A glycine, the one amino acid without a side chain, lies in a helix of the target and leaves its backbone open to an approaching binder. The target is a helix-turn-helix type 11 domain-containing protein from Nostocaceae, possibly a single domain of it, and the binder is a nanobody. All structures here are models, and every effect on binding is a computed estimate that no experiment has checked.

Target sequence: MTQVNCSTEVRERTEIIISSDMISLYEKQFSRQEVAKELNISVRTLTRYLEFAIGLIPDLSVYVDEFGTLNRRRIDSCHVEYLREVTDLLKNFSKERVISILTRKYSPIEND

Starting nanobody: EVQLVESGGGLVQAGGSLRLSCVASGITIRRRALAWYRQPPGNERDWVATINFKFTFYADSVKGRFTVSRDNAKNTLYLQMNSLEPEDTATYYCWDVHSDIWGQGTLVTVSS

Structure prediction before any mutation:
Amino acid sequence: MTQVNCSTEVRERTEIIISSDMISLYEKQFSRQEVAKELNISVRTLTRYLEFAIGLIPDLSVYVDEFGTLNRRRIDSCHVEYLREVTDLLKNFSKERVISILTRKYSPIEND
Amino acid sequence: EVQLVESGGGLVQAGGSLRLSCVASGITIRRRALAWYRQPPGNERDWVATINFKFTFYADSVKGRFTVSRDNAKNTLYLQMNSLEPEDTATYYCWDVHSDIWGQGTLVTVSS
């Protein structure tokens, strides 16, 4: 439980009284090499998984530039758990199955 | 409720092109996750492509040859199939990822 959740609830708490240590934790960014090491995969594999995940998880859209290409942004600490989820799913399921799982979990549905 | 009706299948020579349509009712396809599957004669259903709110994902066997698009005004999903091969012979199905509803399928036969 060392990773920061970027939920609205966490942001509301940090607006009350926040120490510099807590602000640093919530704003921490990691290199792709650091994230790959944490997830026990190669940097090349992490890049492929991020390219796959940006199409499935809306919060990861910050890693896409205006041309639809993966940008060079360092990984926000709160997004590491998304990448862990993608990594774990791809180790256990086919690409097609992972697309369906993540789509059902994260894709918006218009209510008409 | 949700109904998906595929059309546009037929007989085509290898190297040719064909466009399939999937007309939806009971849902609005805008930003909705939808997929194309195919079932070759005597075989299991194979995933072809999935489109969601932002990205389209393709099976390796069809990348570069097939393109998914949608027309929100007509509430219709398309599959453009180019450079068709006899191995593409199958009944093609449209699938709504969210409701788990399938169309009845449209047959594509690619002759050598």
């Amino acid at each position: 439980m060392t990773q920061v959740n970027c939920s609205t609830e966490v942001r509301e708490r940090t607006e009350i009284i926040i120490s510099s240590d807590m602000i640093s934790l919530y704003e921490k960014q990691f290199s792709r090499q650091e994230v790959a090491k944490e997830l026990n995969i190669s940097v090349r594999t992490l890049t492929r998984y991020l390219e796959f995940a940006i199409g499935l998880i809306p919060d990861l859209s910050v890693y896409v530039d205006e041309f639809g290409t993966l940008n060079r942004r360092r990984i926000d600490s709160c997004h590491v758990e998304y990448l862990r989820e993608v990594t774990d799913l791809l180790k256990n399921f086919s690409k097609e199955r992972v697309i369906s799982i993540l789509t059902r979990k994260y894709s918006p549905i218009e209510n008409d | 409720e949700v109904q998906l009706v595929e059309s546009g299948g037929g007989l085509v020579q290898a190297g040719g092109s064909l466009r399939l349509s999937c007309v939806a009712s009971g849902i609005t396809i805008r930003r909705r996750a939808l997929a194309w599957y195919r079932q070759p004669p005597g075989n299991e259903r194979d995933w072809v492509a999935t489109i969601n709110f932002k990205f389209t994902f393709y099976a390796d066997s069809v990348k570069g040859r097939f393109t998914v698009s949608r027309d929100n005004a007509k509430n219709t999903l398309y599959l453009q199939m180019n450079s068709l091969e006899p191995e593409d012979t199958a009944t093609y199905y449209c699938w709504d990822v969210h409701s788990d509803i399938w169309g009845q399928g449209t047959l594509v036969t690619v002759s050598s």

Residues are numbered sequentially along each chain, not by an antibody scheme. The glycine is the target's Gly55, and the nanobody meets it with its second binding loop, CDR2. Nearby, framework residues Tyr37 and Trp47 rest against target Glu96, while Val97 in CDR3 hydrogen-bonds through its backbone to target Arg104. Each design is compared with the parent sequence, the best found up to that point.

The first design puts valine in place of Ala33, a CDR1 residue that only grazes target Thr103. Predicted affinity falls sharply, and the model finds no reliable binding arrangement. Valine branches right beside the backbone, and its extra methyl groups may not fit here.

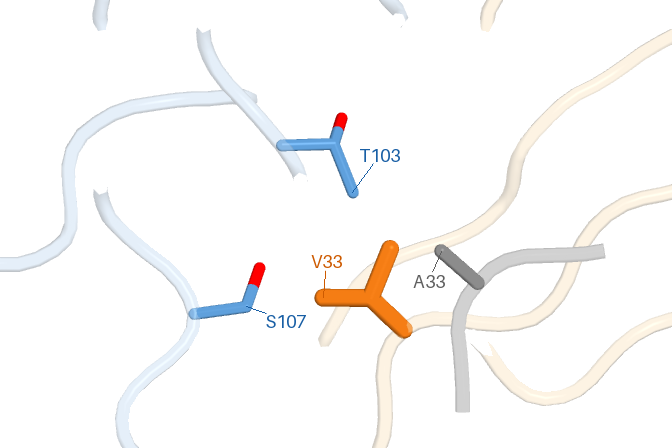
Valine in place of Ala33 near target Thr103 and Ser107, with the old side chain gray, the new one orange and target residues blue. Only one of the repeated predictions is pictured each time, with dashes for its possible hydrogen bonds; the discussion ignores those that don't recur across predictions.

Next comes glutamate in place of Phe57, whose ring projects from CDR2 onto the target's Phe52, Gly55, Leu56 and Ile99. Predicted binding is greatly reduced, with no convincing complex. This patch is nonpolar, and a carboxylate would probably shed water there without finding a partner.

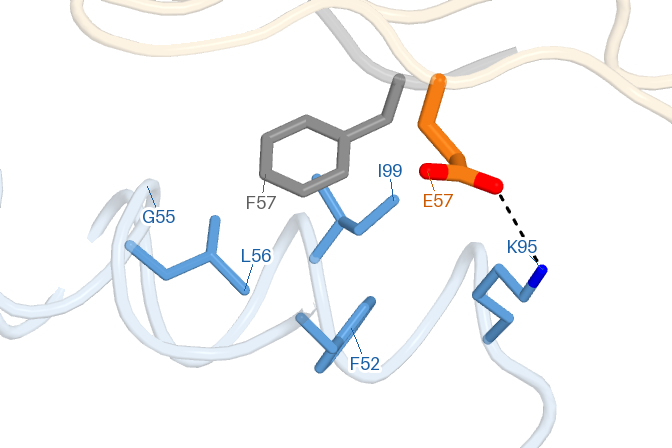
Glutamate in place of Phe57, with target Phe52, Gly55, Leu56, Lys95 and Ile99.

Another design has valine in place of Thr50, a CDR2 residue lying against target Ile99. Predicted affinity falls steeply, and the nanobody's placement becomes uncertain. The two side chains are nearly the same shape, so the hydroxyl may matter, perhaps in supporting the loop. The contact with the target does not explain it.

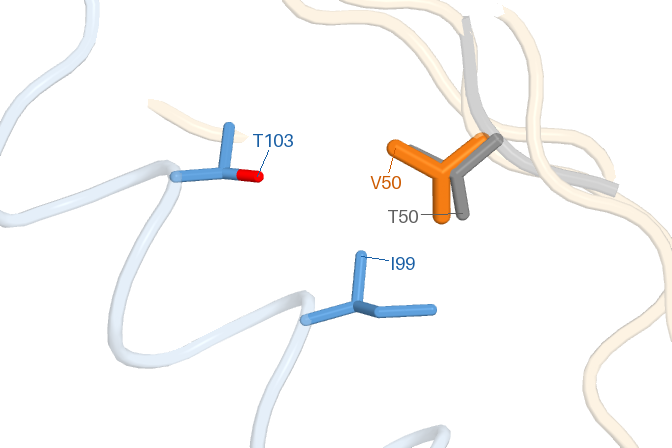
Valine in place of Thr50, beside target Ile99 and Thr103.

Valine in place of Phe57 puts a small hydrocarbon where the ring covers the target's nonpolar patch. The result is a large fall in predicted affinity, without a dependable model of the complex. Valine is probably too short to span the surface from target Phe52 to Ile99.

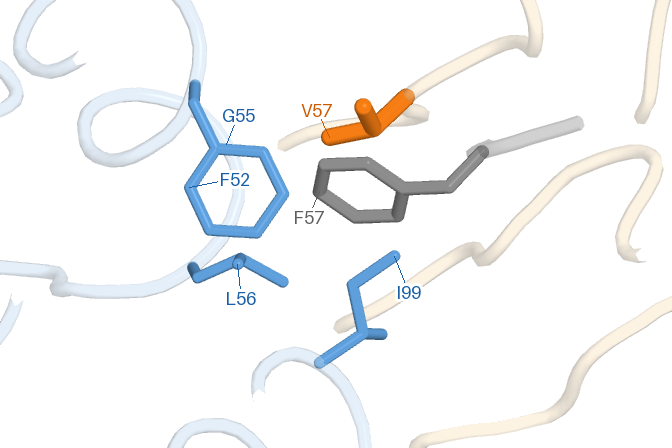
Valine in place of Phe57, facing target Phe52, Gly55, Leu56 and Ile99.

Leucine in place of Phe57 offers the same patch a longer hydrocarbon. Predicted binding is again much reduced, and no clear arrangement emerges. Being hydrophobic is apparently not enough, and the broad, flat face of the ring may be what fits.

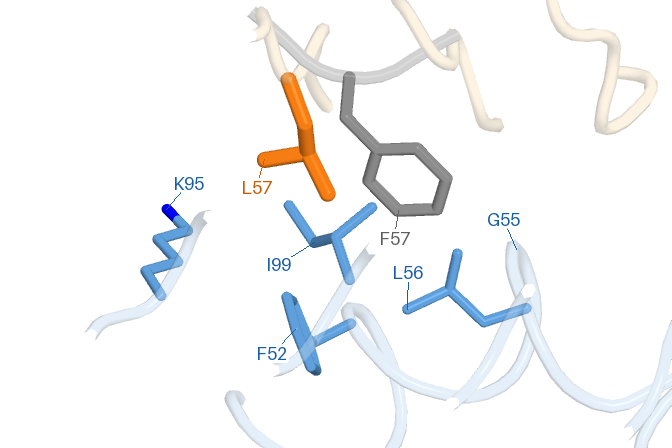
Leucine in place of Phe57, among target Phe52, Gly55, Leu56, Lys95 and Ile99.

The next mutation is arginine in place of Lys54, a CDR2 residue that just brushes target Ser61. Predicted affinity rises. The arginine hydrogen-bonds to the backbone of target Ile54, and the nanobody's Val97 gains contact with target Ser100. The charge is the same, so the benefit likely comes from the longer reach and flat, donor-rich tip of arginine. This design becomes the parent sequence.

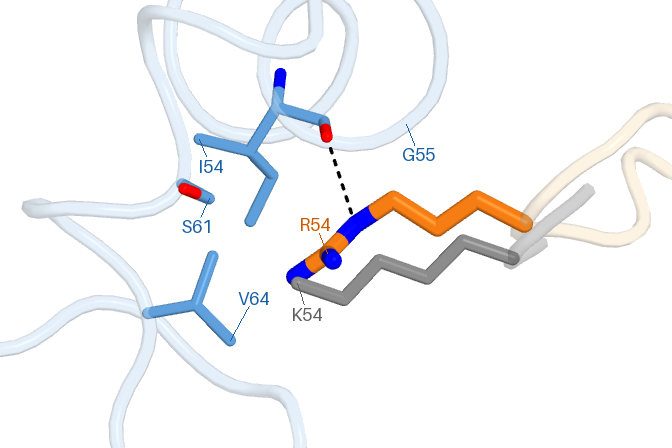
Arginine in place of Lys54, near target Ile54, Gly55, Ser61 and Val64.

Isoleucine then goes in place of Asn52 in CDR2. In the parent sequence, the asparagine hydrogen-bonds to the backbone of target Gly55 and to target Thr103, which it also leans on. Predicted binding is strongly reduced. Isoleucine still touches Thr103 but cannot make those bonds. Nanobody Trp47 and Tyr58 engage target Lys95, while Phe53 loses target Pro108 and Val97 loses target Ser100. A branched side chain may shift the loop unfavorably, with nothing to compensate for the lost bonds.

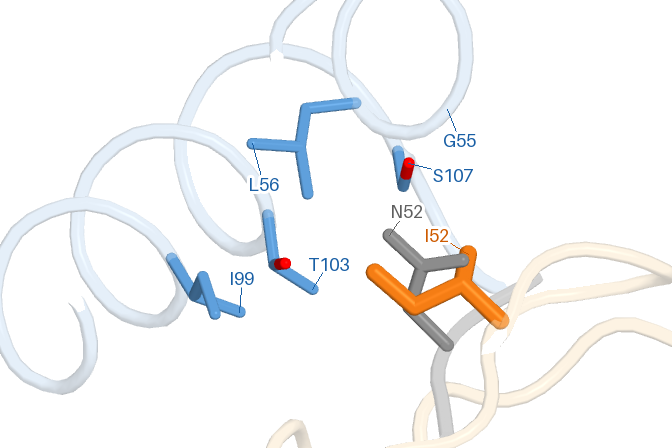
Isoleucine in place of Asn52, with target Gly55, Leu56, Ile99, Thr103 and Ser107.

Asparagine in place of Phe57 sets a small, neutral amide where the ring meets target Phe52, Gly55, Leu56 and Ile99. Predicted affinity falls a long way, and the model cannot settle on a complex. Charged, polar and aliphatic replacements have now fared alike, which points to a need for the aromatic ring itself.

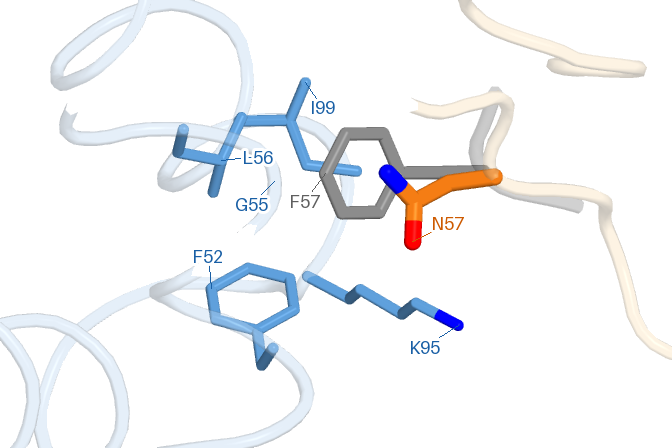
Asparagine in place of Phe57, opposite target Phe52, Gly55, Leu56, Lys95 and Ile99.

Another CDR2 ring, Phe53, lies against the target's Pro58, Ser107 and Pro108. With valine in place of Phe53, predicted binding is essentially unchanged. The valine makes no lasting contact with the target, so the ring's packing seems to contribute little. Phenylalanine stays in the parent sequence.

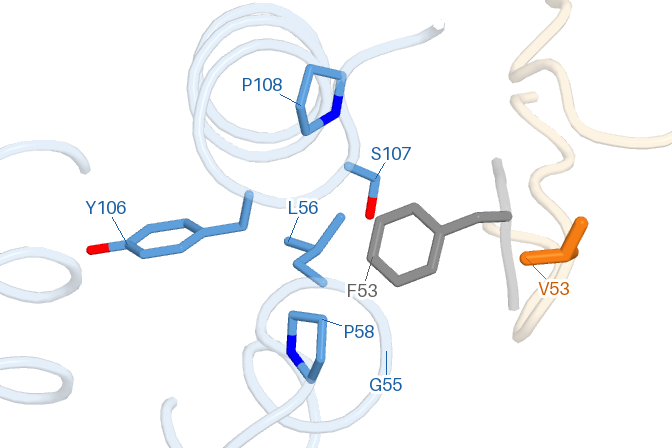
Valine in place of Phe53, with target Gly55, Leu56, Pro58, Tyr106, Ser107 and Pro108.

Tryptophan in place of Tyr58 enlarges a CDR2 side chain that hardly reaches target Lys95. Predicted affinity stays about level. The new ring is just as marginal, and the other changes are mixed: nanobody Arg54 meets target Ser61, Lys63 is no longer close to target Lys95, and Val97 loses target Ser100. Extra bulk probably has little to grip here, and the mutation is not kept.

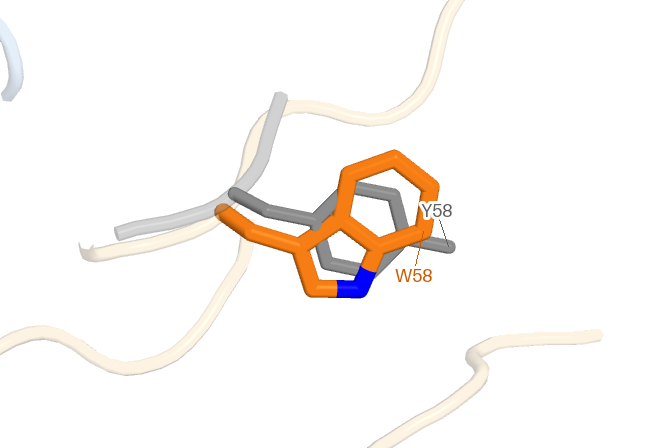
Tryptophan in place of Tyr58, with no target residue near enough to be drawn.

Tyrosine in place of Phe53 adds a hydroxyl to the ring that touches target Pro58, Ser107 and Pro108. Predicted binding is more or less unchanged. The tyrosine keeps Ser107 and Pro108, loses Pro58 and forms no hydrogen bond to the target. Like valine, it suggests that this position is tolerant, and the parent sequence stands.

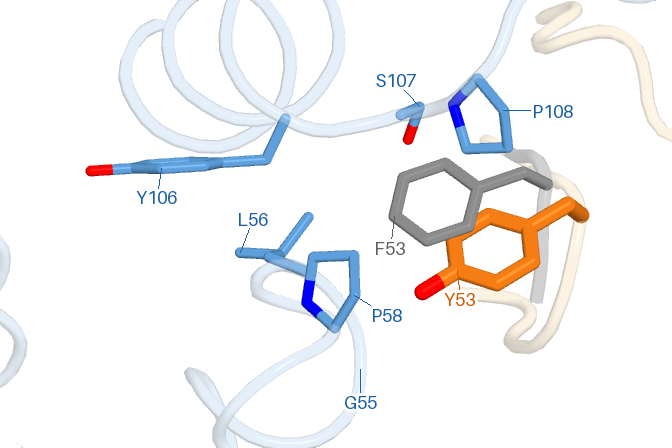
Tyrosine in place of Phe53, with target Gly55, Leu56, Pro58, Tyr106, Ser107 and Pro108.

Leucine in place of Ala33 brings a longer side chain to the CDR1 position that skims target Thr103. Predicted affinity falls heavily. The nanobody docks differently, with the leucine against target Ile54 and Gly55. Taken with the valine result, this suggests that the original arrangement has room only for a small residue.

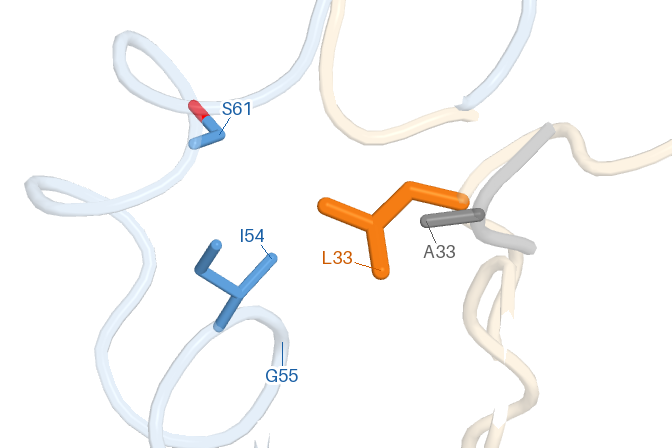
Leucine in place of Ala33 near target Ile54, Gly55 and Ser61, with the old binder laid onto the new pose.

The next design combines isoleucine in place of Asn52 with arginine in place of Phe53. The asparagine bonds to target Gly55 and Thr103, and the ring rests on target Pro58, Ser107 and Pro108. Predicted binding is improved. Ile52 touches Thr103, while Arg53 hydrogen-bonds to Ser107 and the Gly55 backbone. The nanobody's Trp47 and Tyr58 again engage target Lys95.

Isoleucine alone sharply lowered predicted affinity in this same parent sequence, so arginine makes the difference, plausibly by taking over the bond to Gly55. Whether arginine would help on its own is untested. Both mutations are carried forward.

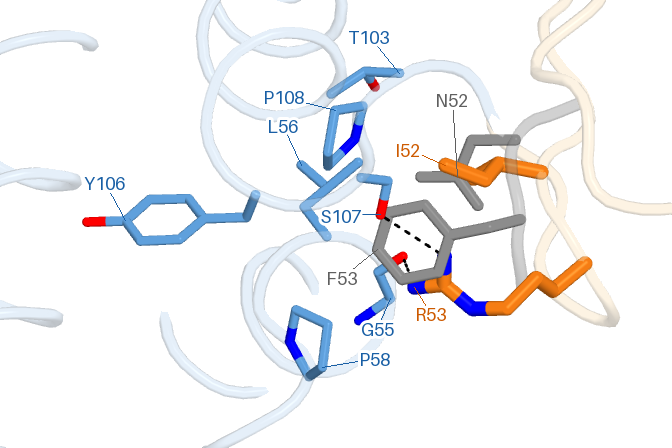
Isoleucine in place of Asn52 and arginine in place of Phe53, with target Gly55, Pro58, Thr103, Ser107 and their neighbors.

Asparagine now goes in place of both Ile52, which touches target Thr103, and Phe55, a CDR2 residue covering target Ile54 and Gly55. Predicted affinity falls markedly. Asn52 regains its bond to the Gly55 backbone, but Arg53 loses its bonds to Gly55 and Ser107, and Tyr58 loses its backbone bond to target Lys95. Asn55 touches only Gly55. Competition for the glycine's backbone or loss of the ring could be responsible, and the design cannot separate the two.

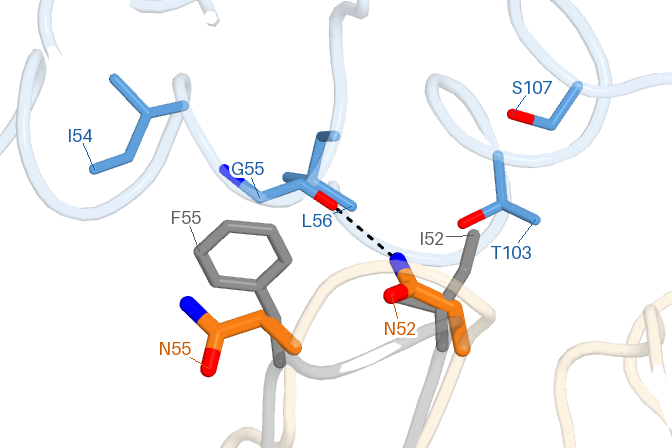
Asparagine in place of both Ile52 and Phe55, with target Ile54, Gly55, Leu56, Thr103 and Ser107.

Another pair is methionine in place of Arg30, a CDR1 residue with no persistent target contact, and isoleucine in place of Phe55, the ring over target Ile54 and Gly55. Predicted binding is much reduced. Met30 also stays clear of the target, and Ile55 keeps Gly55 but loses Ile54. A flat ring may lie better over a helix at a glycine, although an indirect effect of removing Arg30 cannot be excluded.

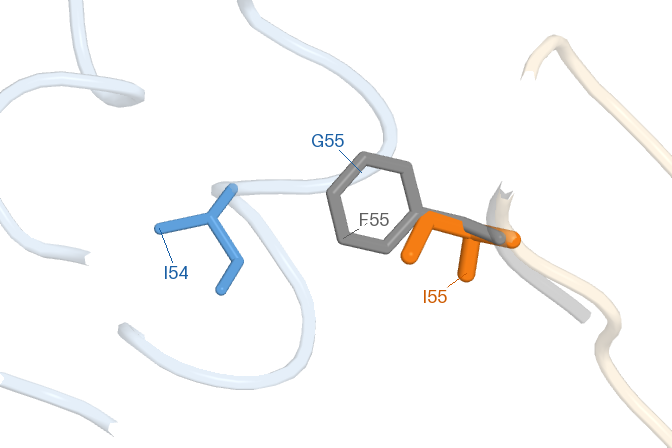
Isoleucine in place of Phe55, beside target Ile54 and Gly55.

Glycine in place of Ile52 removes the nanobody side chain that presses on target Thr103. Predicted affinity rises. Gly52 has no steady target contact, but others appear: nanobody Arg32 forms a salt bridge with target Asp112, Arg54 lies against target Gly55, and Phe55 reaches target Leu56. Meanwhile, Arg53 loses its hydrogen bonds and Trp47 leaves target Lys95. The added room or flexibility probably lets the loops settle more favorably, so direct bonds from positions 52 and 53 appear dispensable. This becomes the parent sequence.

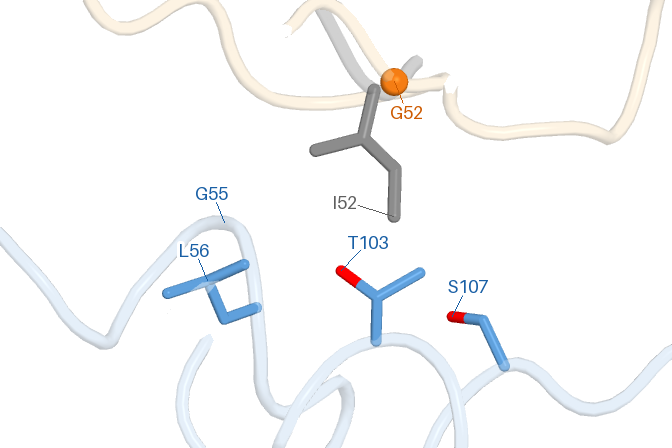
Glycine in place of Ile52, near target Gly55, Leu56, Thr103 and Ser107.

In CDR1, glutamine in place of Arg31 is paired with leucine in place of Arg32. Arg31 scarcely touches target Ile109, whereas Arg32 rests on it and pairs with target Asp112. Predicted binding is greatly reduced. Gln31 only brushes target Pro108, and Leu32 has no stable target contact. Nanobody Arg54 also loses target Gly55, and Phe57 loses target Lys95. The missing salt bridge is a likely cause, though neither mutation is tested alone.

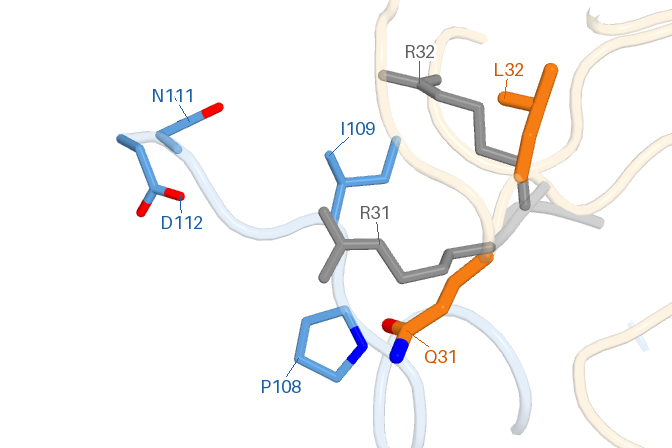
Glutamine in place of Arg31 and leucine in place of Arg32, with target Pro108, Ile109, Asn111 and Asp112.

Lysine in place of Arg54 is then combined with tyrosine in place of His98. The arginine lies on target Gly55 and Pro58, and the histidine, in CDR3, on target Ile109. Predicted affinity falls substantially. Tyr98 keeps Ile109, adds target Thr103 and hydrogen-bonds to the backbone of target Ser107, but Lys54 has no steady hold on the target. The earlier preference for arginine makes the lysine a plausible cause, although the tyrosine could also be costly despite its new contacts.

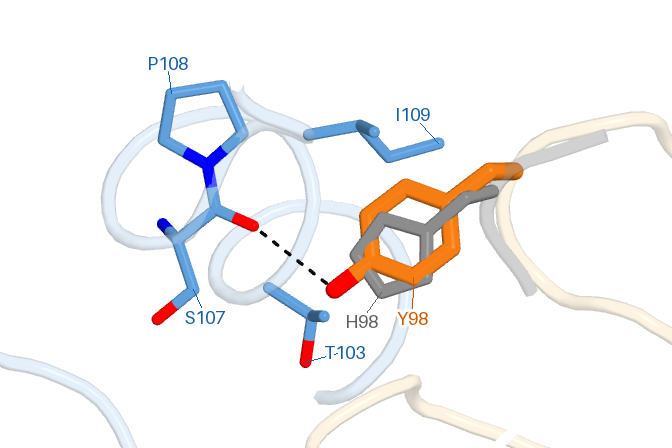
Tyrosine in place of His98, with target Thr103, Ser107, Pro108 and Ile109.

The best design overall is the parent sequence with glycine in place of the original Asn52, arginine in place of Phe53 and arginine in place of Lys54. Its interface is modeled with confidence, and its predicted affinity is far above that of the starting nanobody.

Final nanobody: EVQLVESGGGLVQAGGSLRLSCVASGITIRRRALAWYRQPPGNERDWVATIGRRFTFYADSVKGRFTVSRDNAKNTLYLQMNSLEPEDTATYYCWDVHSDIWGQGTLVTVSS

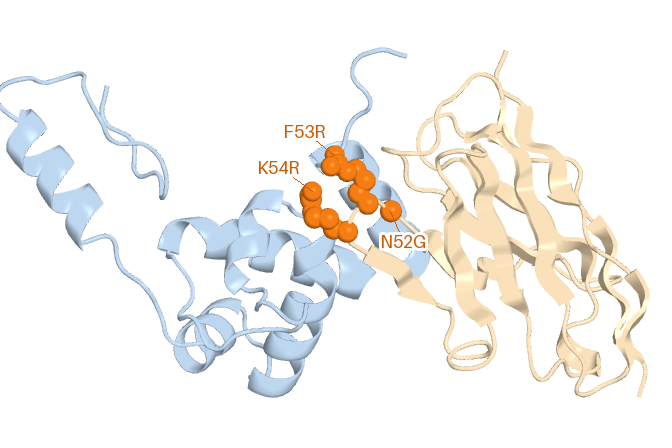
The final complex, with the target pale blue, the nanobody pale orange and the side chains that differ from the start shown as orange spheres.

Against this target, the predictions favor a binder that lays aromatic rings over the nonpolar surface formed by the target's Phe52, Gly55, Leu56 and Ile99. Nanobody Phe57 is the clearest requirement. Phe55 appears to help, although it is only ever changed alongside another residue. Thr50 and Trp47 also cover target Ile99, while Val97 and His98 in CDR3 extend the interface to target Thr103, Arg104 and Ile109.

Around this core, the models prefer arginine to lysine at nanobody position 54, beside target Gly55 and Pro58. They favor glycine at position 52 with Arg53 next to it, though that arginine ends up without a steady contact of its own. A positive side chain at position 32, able to reach target Asp112, also looks valuable.

The changes predicted to weaken binding, and so best avoided, are a nonaromatic residue at nanobody position 57, added bulk at Ala33, valine in place of Thr50, and isoleucine at position 52 while Phe53 remains. Enlarging Tyr58 or exchanging Phe53 for valine or tyrosine brings no predicted gain.